A nanobody against an archaeal DUF4258 protein

The surface covered by this nanobody runs along a helix, through a short loop and onto neighbouring strands of its target, a DUF4258 domain-containing protein from the DPANN group. It mixes nonpolar side chains with charged ones and with accessible backbone groups. All the structures and binding changes described here are predictions from a computational model rather than experimental observations.

The target sequence is: MGIIYTEYADETIIERKIGKESIKQAIITPDEIVDGKDNRKIAHKIIGDKLLRVVFEKEVKAYIVITAYYTQPRRYIK

The starting nanobody is: QVQLVESGGGLVQAGGSLRLSCAASGSVSKSNSMGWYRQAPGKQRELVAAIDSDGLTAYADSVKGRFTISRDNAKNTVYLQMNSLKPGDTAVYYCNLFEHRGGELQRYWGQGTQVTVSS

The predicted pose of the binder on its target:
């Protein structure tokens, strides 16, 4: 099992200065997982005072990261 | 129901090592993550390390390179090897299990084990 980053994800996480370790934290132990478009999932993880959102697809033996970004916590849903 | 039992905490001098263990019992799904969080007095609980059922790991930046998480799937037990301990690692360490059941998130916490690192 591994984490695979699309070319778009690699570009955007560098541009947005998001550490891959933070993305792994969100994938492995999210605070919340919500549905996204096209059968994708979005992992939510509070890191510091910001919410990290990681858009991913789960395949048989890999998580495929599509994109990630920080945002303000609006509401943390249990 | 899942129960988590931690062990291995204690008092250690800076530079020393400890190994924490956490055994999960009860109905544990095949697809789960286990890990360790810690909370020092006056601070928020923070992730230390996590490992999923396939062995994928993640670490907090403050412990990467010094701590190693591992698991024994046959025993549903997670381990945290803590090397090169610093006074700043002093905290209560909580075992955590996270799983999906029927599309819903389930989280379980241990009662915590104290780790104290003296100068």

Residues are numbered sequentially along each chain, not by an antibody scheme, and every substitution is in the binder. Of its three binding loops, CDR1 initially uses Ser33 to hydrogen-bond to the backbone of target Ile28. CDR2 lays Leu56 against target Ile3 and Ile28, then follows the helix past target Lys24, Gln25 and Glu21. CDR3 brings Phe98, Leu105 and Arg107 to the target stretch from Pro30 to Glu32.

The first mutant combines Ala50→Val, Leu56→Gln and Tyr59→Val, and is predicted to weaken binding. Originally, binder Ala50 rests on target Thr29, Leu56 meets the target's isoleucines, and Tyr59 forms backbone hydrogen bonds to target Glu21 and Gln25. The mutant cannot be placed reliably on the target. A polar glutamine may suit the isoleucines poorly, but the three effects cannot be separated.

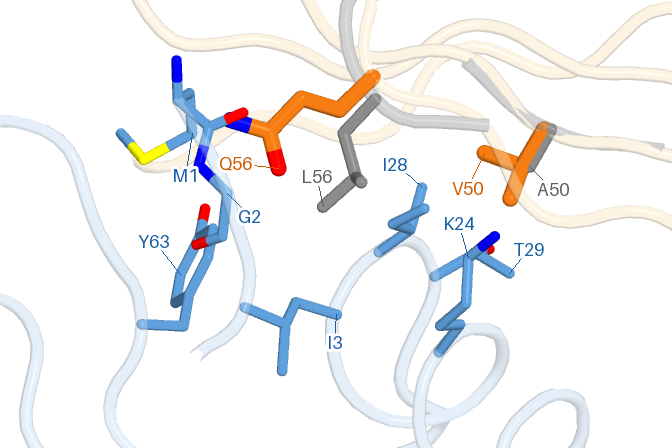
Leu56→Gln and Ala50→Val are overlaid on the earlier pose, with old side chains gray, new ones orange, and target residues including Ile3, Ile28 and Thr29 blue. Only one of the repeated predictions is pictured each time, with dashes for its possible hydrogen bonds; a bond that most other predictions lack is treated as absent in the text.

His100→Phe with Gly103→Val is predicted to be neutral. Where the histidine only grazes target Ile33, phenylalanine lies against both Pro30 and Ile33, and the valine adds a contact with target Asp35. Binder Phe98 meanwhile shifts from target Pro30 to Thr29, so part of the apparent gain may be an exchange. The starting sequence remains the best design so far.

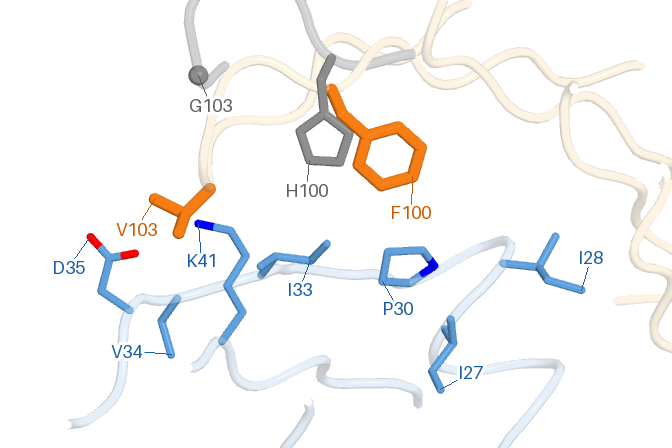
His100→Phe and Gly103→Val are shown with target Pro30, Ile33, Val34 and Asp35.

Ala58→His comes out behind in the prediction. The alanine's methyl group sits against Lys24 and Gln25 of the target helix, and no dependable binding arrangement emerges with histidine. A likely reading is that CDR2 runs too close to the helix here to accommodate a ring.

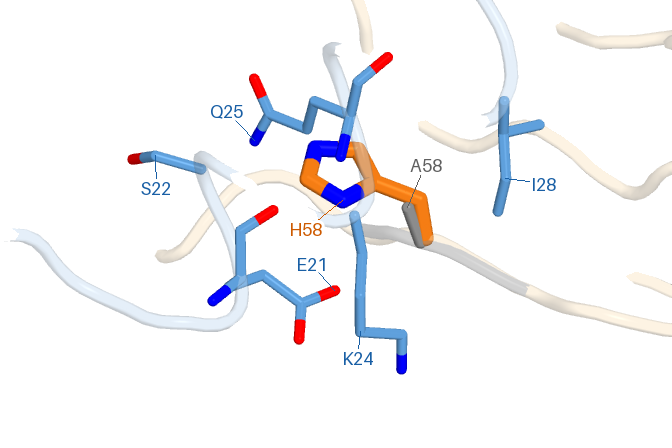
Ala58→His is overlaid on the earlier pose beside target Lys24, Gln25 and Ile28.

Leu56→Val, made alone in the starting design, is predicted to be deleterious. Leucine reaches target Ile3 and Ile28, while the valine mutant's position on the target is uncertain. Valine is also nonpolar, though shorter and branched nearer the backbone, and there are no new contacts to show why that matters in this setting.

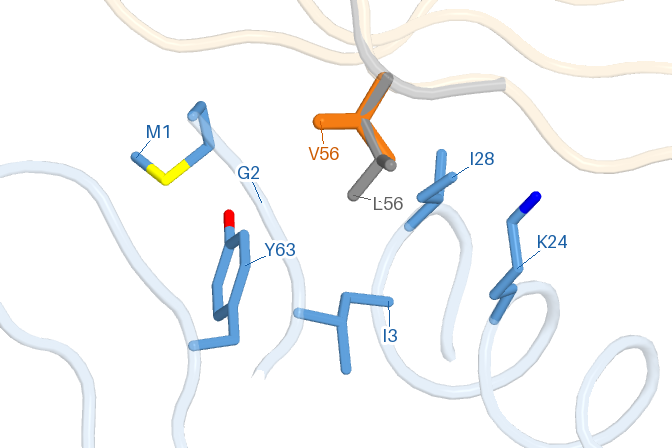
Leu56→Val is overlaid on the earlier pose among target Gly2, Ile3, Ile28 and Tyr63.

Together, Tyr59→His, Leu105→Tyr and Arg107→Glu are predicted to weaken binding. Before the change, binder Tyr59 bonds to the target helix, Leu105 touches target Glu32, and Arg107 hydrogen-bonds to the backbone of target Pro30 and Asp31. Afterwards the complex is poorly defined. Glutamate cannot donate arginine's hydrogen bonds and may be repelled by this acidic stretch, although either companion substitution could also contribute.

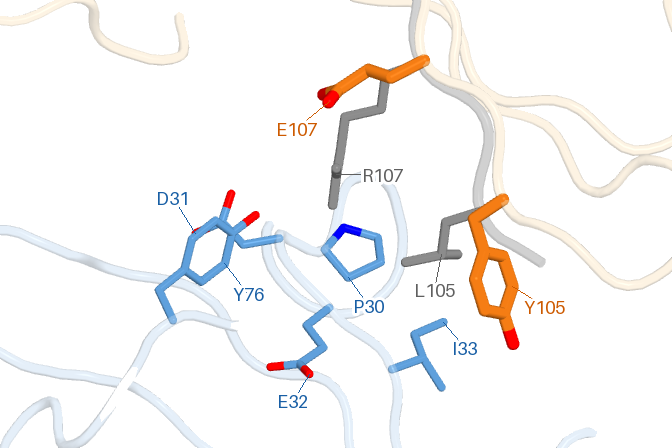
Leu105→Tyr and Arg107→Glu are overlaid on the earlier pose near target Pro30, Asp31 and Glu32.

The pair Lys30→Ser and Leu105→Ile comes out level in the prediction. Neither residue at binder position 30 makes lasting contact, and isoleucine keeps leucine's contact with target Glu32. Binder Arg107 lets go of target Asp31 with no evident net cost. The starting design is retained.

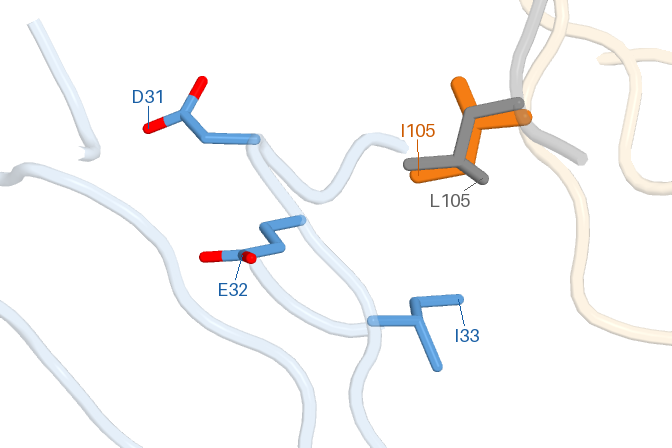
Leu105→Ile is shown beside target Asp31, Glu32 and Ile33.

On its own, Gly103→Val is predicted to be neutral. Glycine has no stable partner on the target, and valine only brushes target Ile33 and Asp35, while binder Arg107 again loses its hold on target Asp31. Such a glancing contact probably buries too little surface to matter.

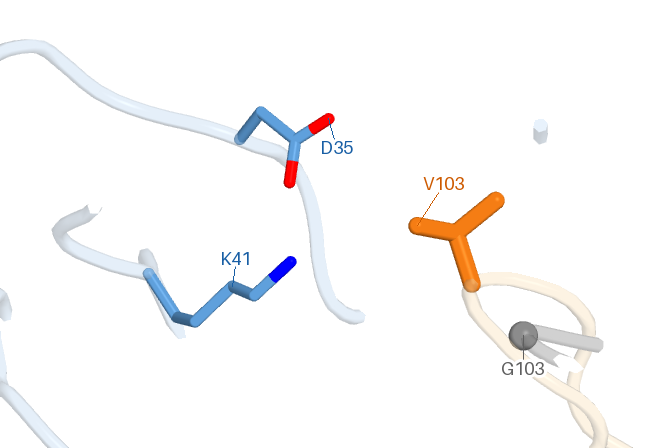
Gly103→Val is shown with target Asp35 and Lys41.

A mutant carrying Leu56→Val and Arg107→Pro comes out behind in the prediction. It alters both the contact with target Ile3 and Ile28 and the hydrogen bonding to target Pro30 and Asp31, and it has no well-defined placement. Proline lacks a hydrogen-bond donor and constrains the backbone, but Leu56→Val is already unfavorable in this background, so proline's share is unknown.

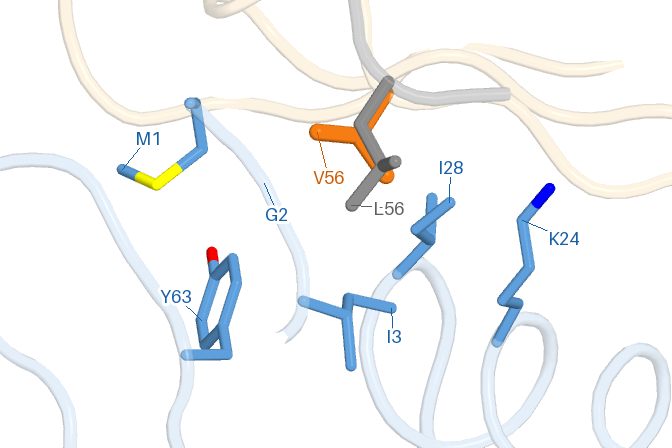
Leu56→Val is overlaid on the earlier pose near target Ile3, Lys24, Ile28 and Tyr63.

In CDR1, Ser33→Met is predicted to be deleterious. Serine nestles against target Ile28 and hydrogen-bonds to its backbone, whereas the methionine mutant yields no trustworthy complex. The site plausibly calls for a short side chain with a hydroxyl group, and methionine is long and has none.

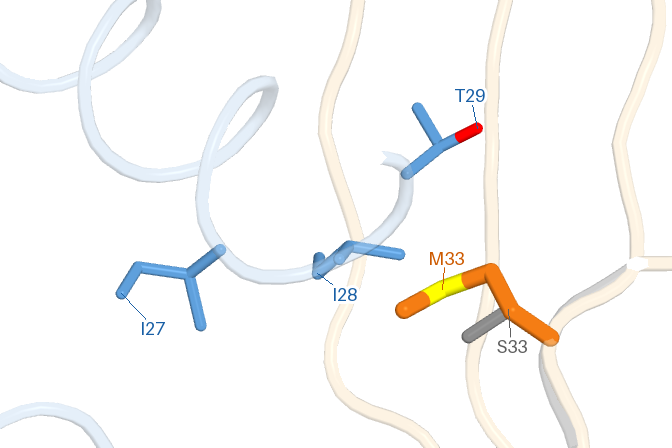
Ser33→Met is overlaid on the earlier pose beside target Ile27, Ile28 and Thr29.

Ile51→Phe with Thr57→Gln is predicted to weaken binding. Binder Ile51 has only marginal contact with target Ile28, and Thr57 bonds through its backbone to target Lys24. The mutant's contacts cannot be assigned. Since neither original side chain does much at the interface, the larger replacements may act by disturbing the shape of CDR2.

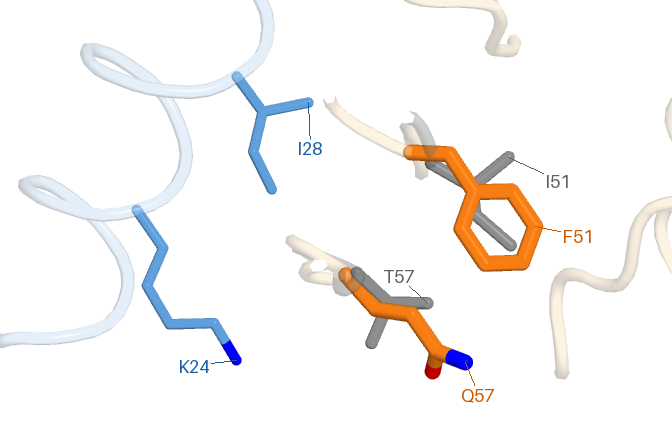
Thr57→Gln and Ile51→Phe are overlaid on the earlier pose with target Lys24 and Ile28.

Asp52→Gln comes out behind in the prediction. The aspartate lies just within reach of target Met1, Ile28 and Tyr63, and with glutamine the binder's placement becomes uncertain. These light contacts do not explain the result, which could reflect either the added length or the lost charge.

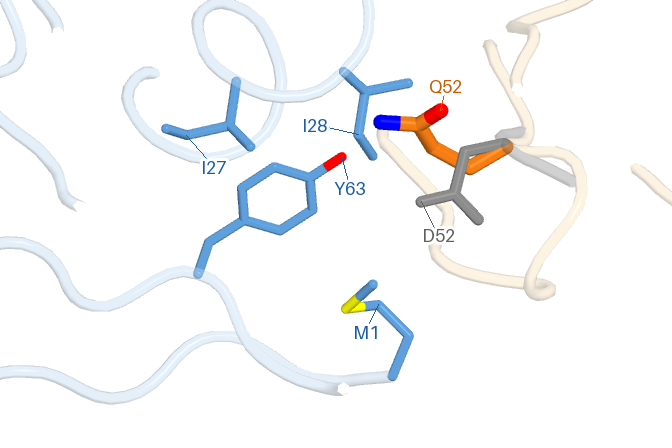
Asp52→Gln is overlaid on the earlier pose near target Met1, Ile28 and Tyr63.

The combination of Ser31→Asp, Gly103→Val and Leu105→Ile is predicted to be beneficial. Binder position 31, previously without a partner, forms a salt bridge with target Lys58. In CDR3, Val103 settles on target Ile33 and Val34, and position 105 moves from target Glu32 to Ile33, while binder Arg107 releases target Asp31. The two CDR3 substitutions have appeared separately in neutral mutants, which makes the salt bridge an attractive explanation, but they may also cooperate around target Ile33. All three are carried forward in what is now the best design so far.

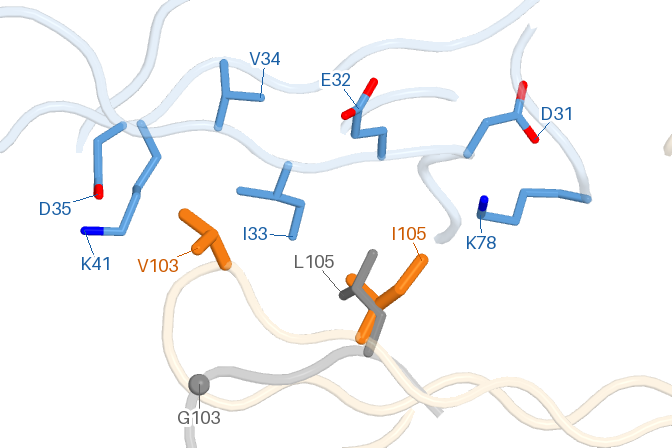
Leu105→Ile and Gly103→Val are shown with target Glu32, Ile33, Val34 and Asp35.

Added to that design, Leu56→Val and His100→Phe are predicted to strengthen binding. Valine keeps the contacts that leucine makes here with target Ile3, Ile28 and Tyr63, and adds Gly2. Phenylalanine extends histidine's contact with target Ile33 to Pro30. Binder Ala50 and Asp52 close on target Ile28, and Asp52 hydrogen-bonds to target Tyr63. In exchange, the binder's framework residues Tyr37 and Leu47 part from target Thr29, and Tyr37 from target Lys45.

Both substitutions are kept. Valine at position 56 is unfavorable in the starting design, so its effect seems to depend on the rest of the binder, perhaps through a small shift in how the nanobody sits. Neither substitution can take the credit alone.

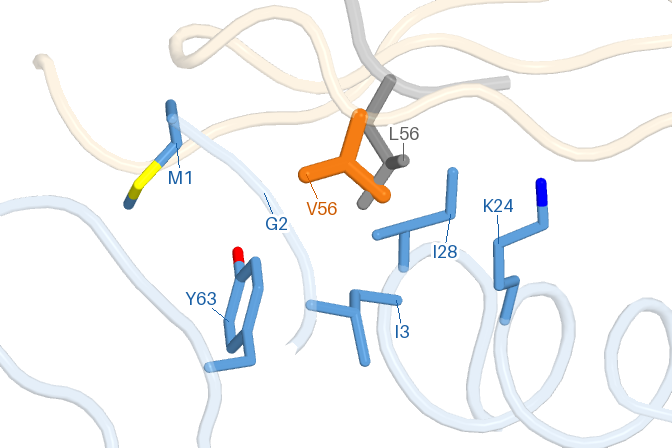
Leu56→Val is shown among target Gly2, Ile3, Ile28 and Tyr63.

Phe98→Gln comes out ahead in the prediction. The ring rests on target Thr29 and Pro30, whereas glutamine merely skims these residues and Ile28. Binder Ser33 also loses its packing against target Ile28, Asp54 a salt bridge with target Lys58, and Val56 its contact with target Tyr63. The contacts therefore do not account for the gain, though a flexible polar side chain may be easier to accommodate beside the target loop. Gln98 joins the best design so far.

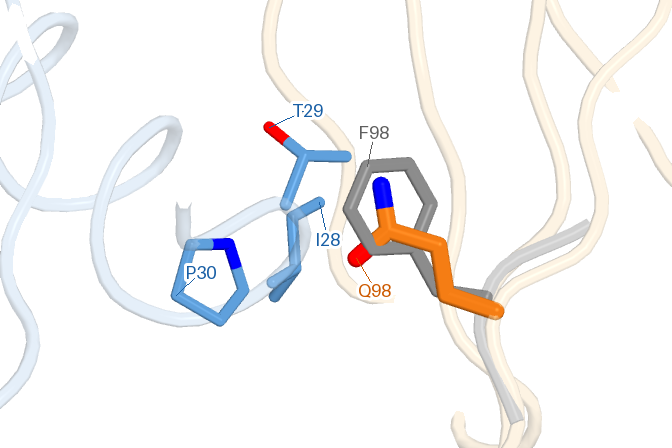
Phe98→Gln is shown beside target Ile28, Thr29 and Pro30.

Ser33→Arg, Phe100→Ile and Val103→Phe together are predicted to be strongly deleterious. They replace the serine bonded to target Ile28, the ring covering target Pro30 and Ile33, and the valine lying against target Ile33, Val34 and Lys41. No credible complex results. Arginine may be too long for position 33, as methionine appears to be, but the reshaped CDR3 could matter as much.

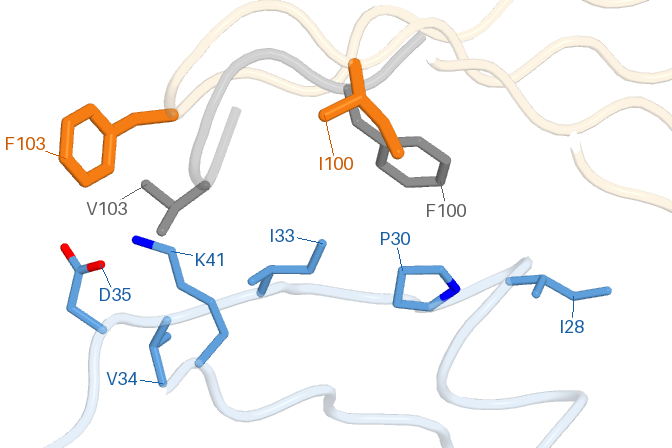
Val103→Phe and Phe100→Ile are overlaid on the earlier pose with target Pro30, Ile33, Val34 and Lys41.

Ile105→His is predicted to weaken binding. Histidine preserves isoleucine's contacts with target Pro30 and Glu32 but not Ile33. Binder Val103 also comes away from target Ile33 and Val34, and Lys64 loses its packing against target Glu21. New hydrogen bonds from binder Tyr37 and Gln98 apparently do not compensate. An aliphatic side chain may fit this part of the strand better than a polar ring, and Ile105 stays.

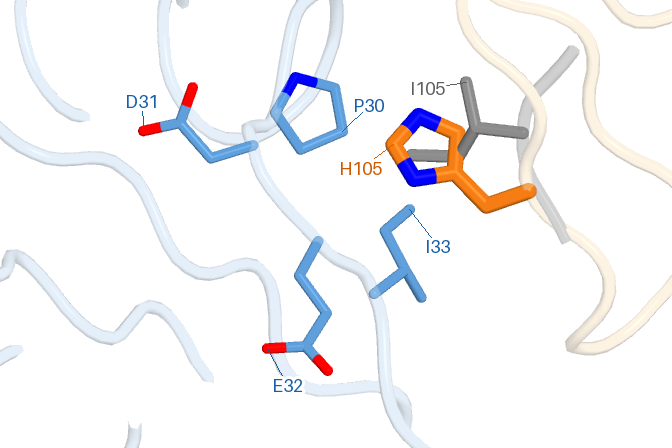
Ile105→His is shown with target Pro30, Asp31, Glu32 and Ile33.

Val56→Lys comes out far behind in the prediction. Valine is tucked against target Gly2, Ile3 and Ile28, and the lysine mutant cannot be positioned with any assurance. The probable cause is a long, charged side chain in a nonpolar site, where it would have to shed water without gaining a countercharge.

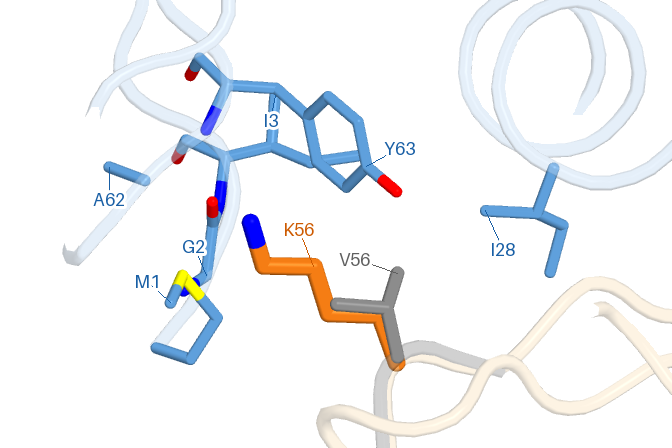
Val56→Lys is overlaid on the earlier pose among target Gly2, Ile3, Ile28 and Tyr63.

The mutant with Lys30→Ser, Ser33→Thr and Asp54→Asn is predicted to be beneficial. Threonine keeps serine's hydrogen bond to the backbone of target Ile28 and restores packing against that residue, plausibly through its extra methyl group. Binder position 30 still has no regular partner, and Asn54 touches target Met1 more lightly than aspartate does. Binder Val56 regains target Tyr63, while Ala50 and Lys64 lose packing against target Ile28 and Glu21, respectively. Threonine offers the most visible explanation, but its effect is not isolated. All three enter the best design so far.

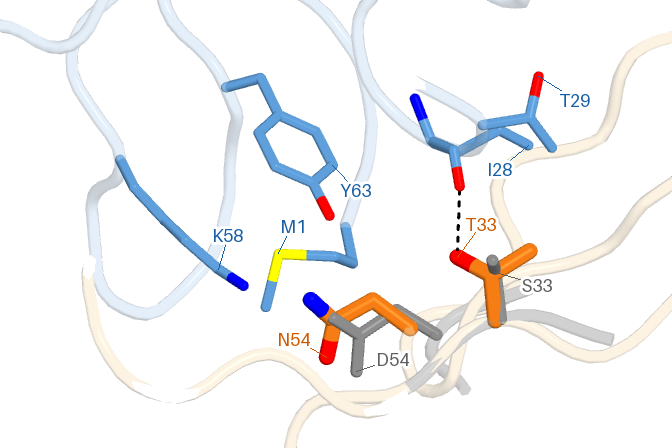
Ser33→Thr and Asp54→Asn are shown with target Met1, Ile28, Lys58 and Tyr63.

Asn54→Leu with Ile105→Met is predicted to be neutral. Leucine trades a faint contact with target Met1 for closer ones with target Lys61, Ala62 and Tyr63, while methionine keeps target Glu32 but gives up Ile33. Binder Val56 gains target Lys24, Gln98 bonds to the backbone of target Pro30, and Val103 loses target Asp35. The gains and losses may cancel, and neither substitution is kept.

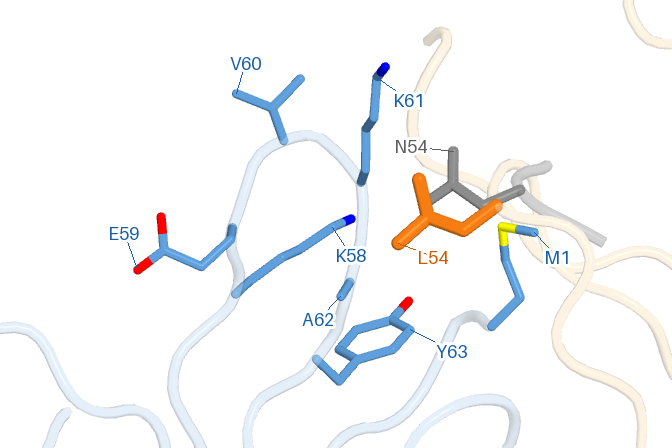
Asn54→Leu is shown near target Met1, Lys61, Ala62 and Tyr63.

The best design overall carries Lys30→Ser, Ser31→Asp, Ser33→Thr, Asp54→Asn, Leu56→Val, Phe98→Gln, His100→Phe, Gly103→Val and Leu105→Ile. It comes out far ahead of the starting nanobody in the prediction, and its interface is modelled with confidence.

Its sequence is: QVQLVESGGGLVQAGGSLRLSCAASGSVSSDNTMGWYRQAPGKQRELVAAIDSNGVTAYADSVKGRFTISRDNAKNTVYLQMNSLKPGDTAVYYCNLQEFRGVEIQRYWGQGTQVTVSS

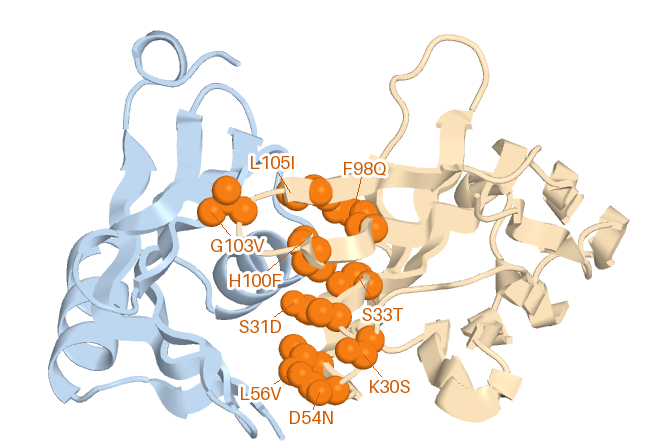
The whole final complex is shown with the target pale blue, the binder pale orange, and side chains that differ from the start as orange spheres.

Against this target, the predictions favor a close fit of compact side chains around target Ile28. Binder position 33 suits a short hydroxyl-bearing residue such as threonine, position 58 an alanine, and position 52 an aspartate that can hydrogen-bond to target Tyr63. Binder position 56 suits a branched nonpolar residue, with valine's value depending on the rest of the design. Around this core, binder Thr57 and Tyr59 make backbone hydrogen bonds to the helix, and binder Asp31 and Lys64 form salt bridges with target Lys58 and Glu21, respectively.

The predictions also favor nonpolar cover for target Ile33 and its neighbours, supplied jointly by binder Phe100, Val103 and Ile105, with Arg107 bonding to the adjacent target backbone and glutamine preferred to phenylalanine at binder position 98. They argue against long side chains at binder position 33, glutamine at 52, lysine at 56, and histidine at 58 or 105. Added contact alone is a poor guide on this surface, and each substitution is best judged in the design that will carry it.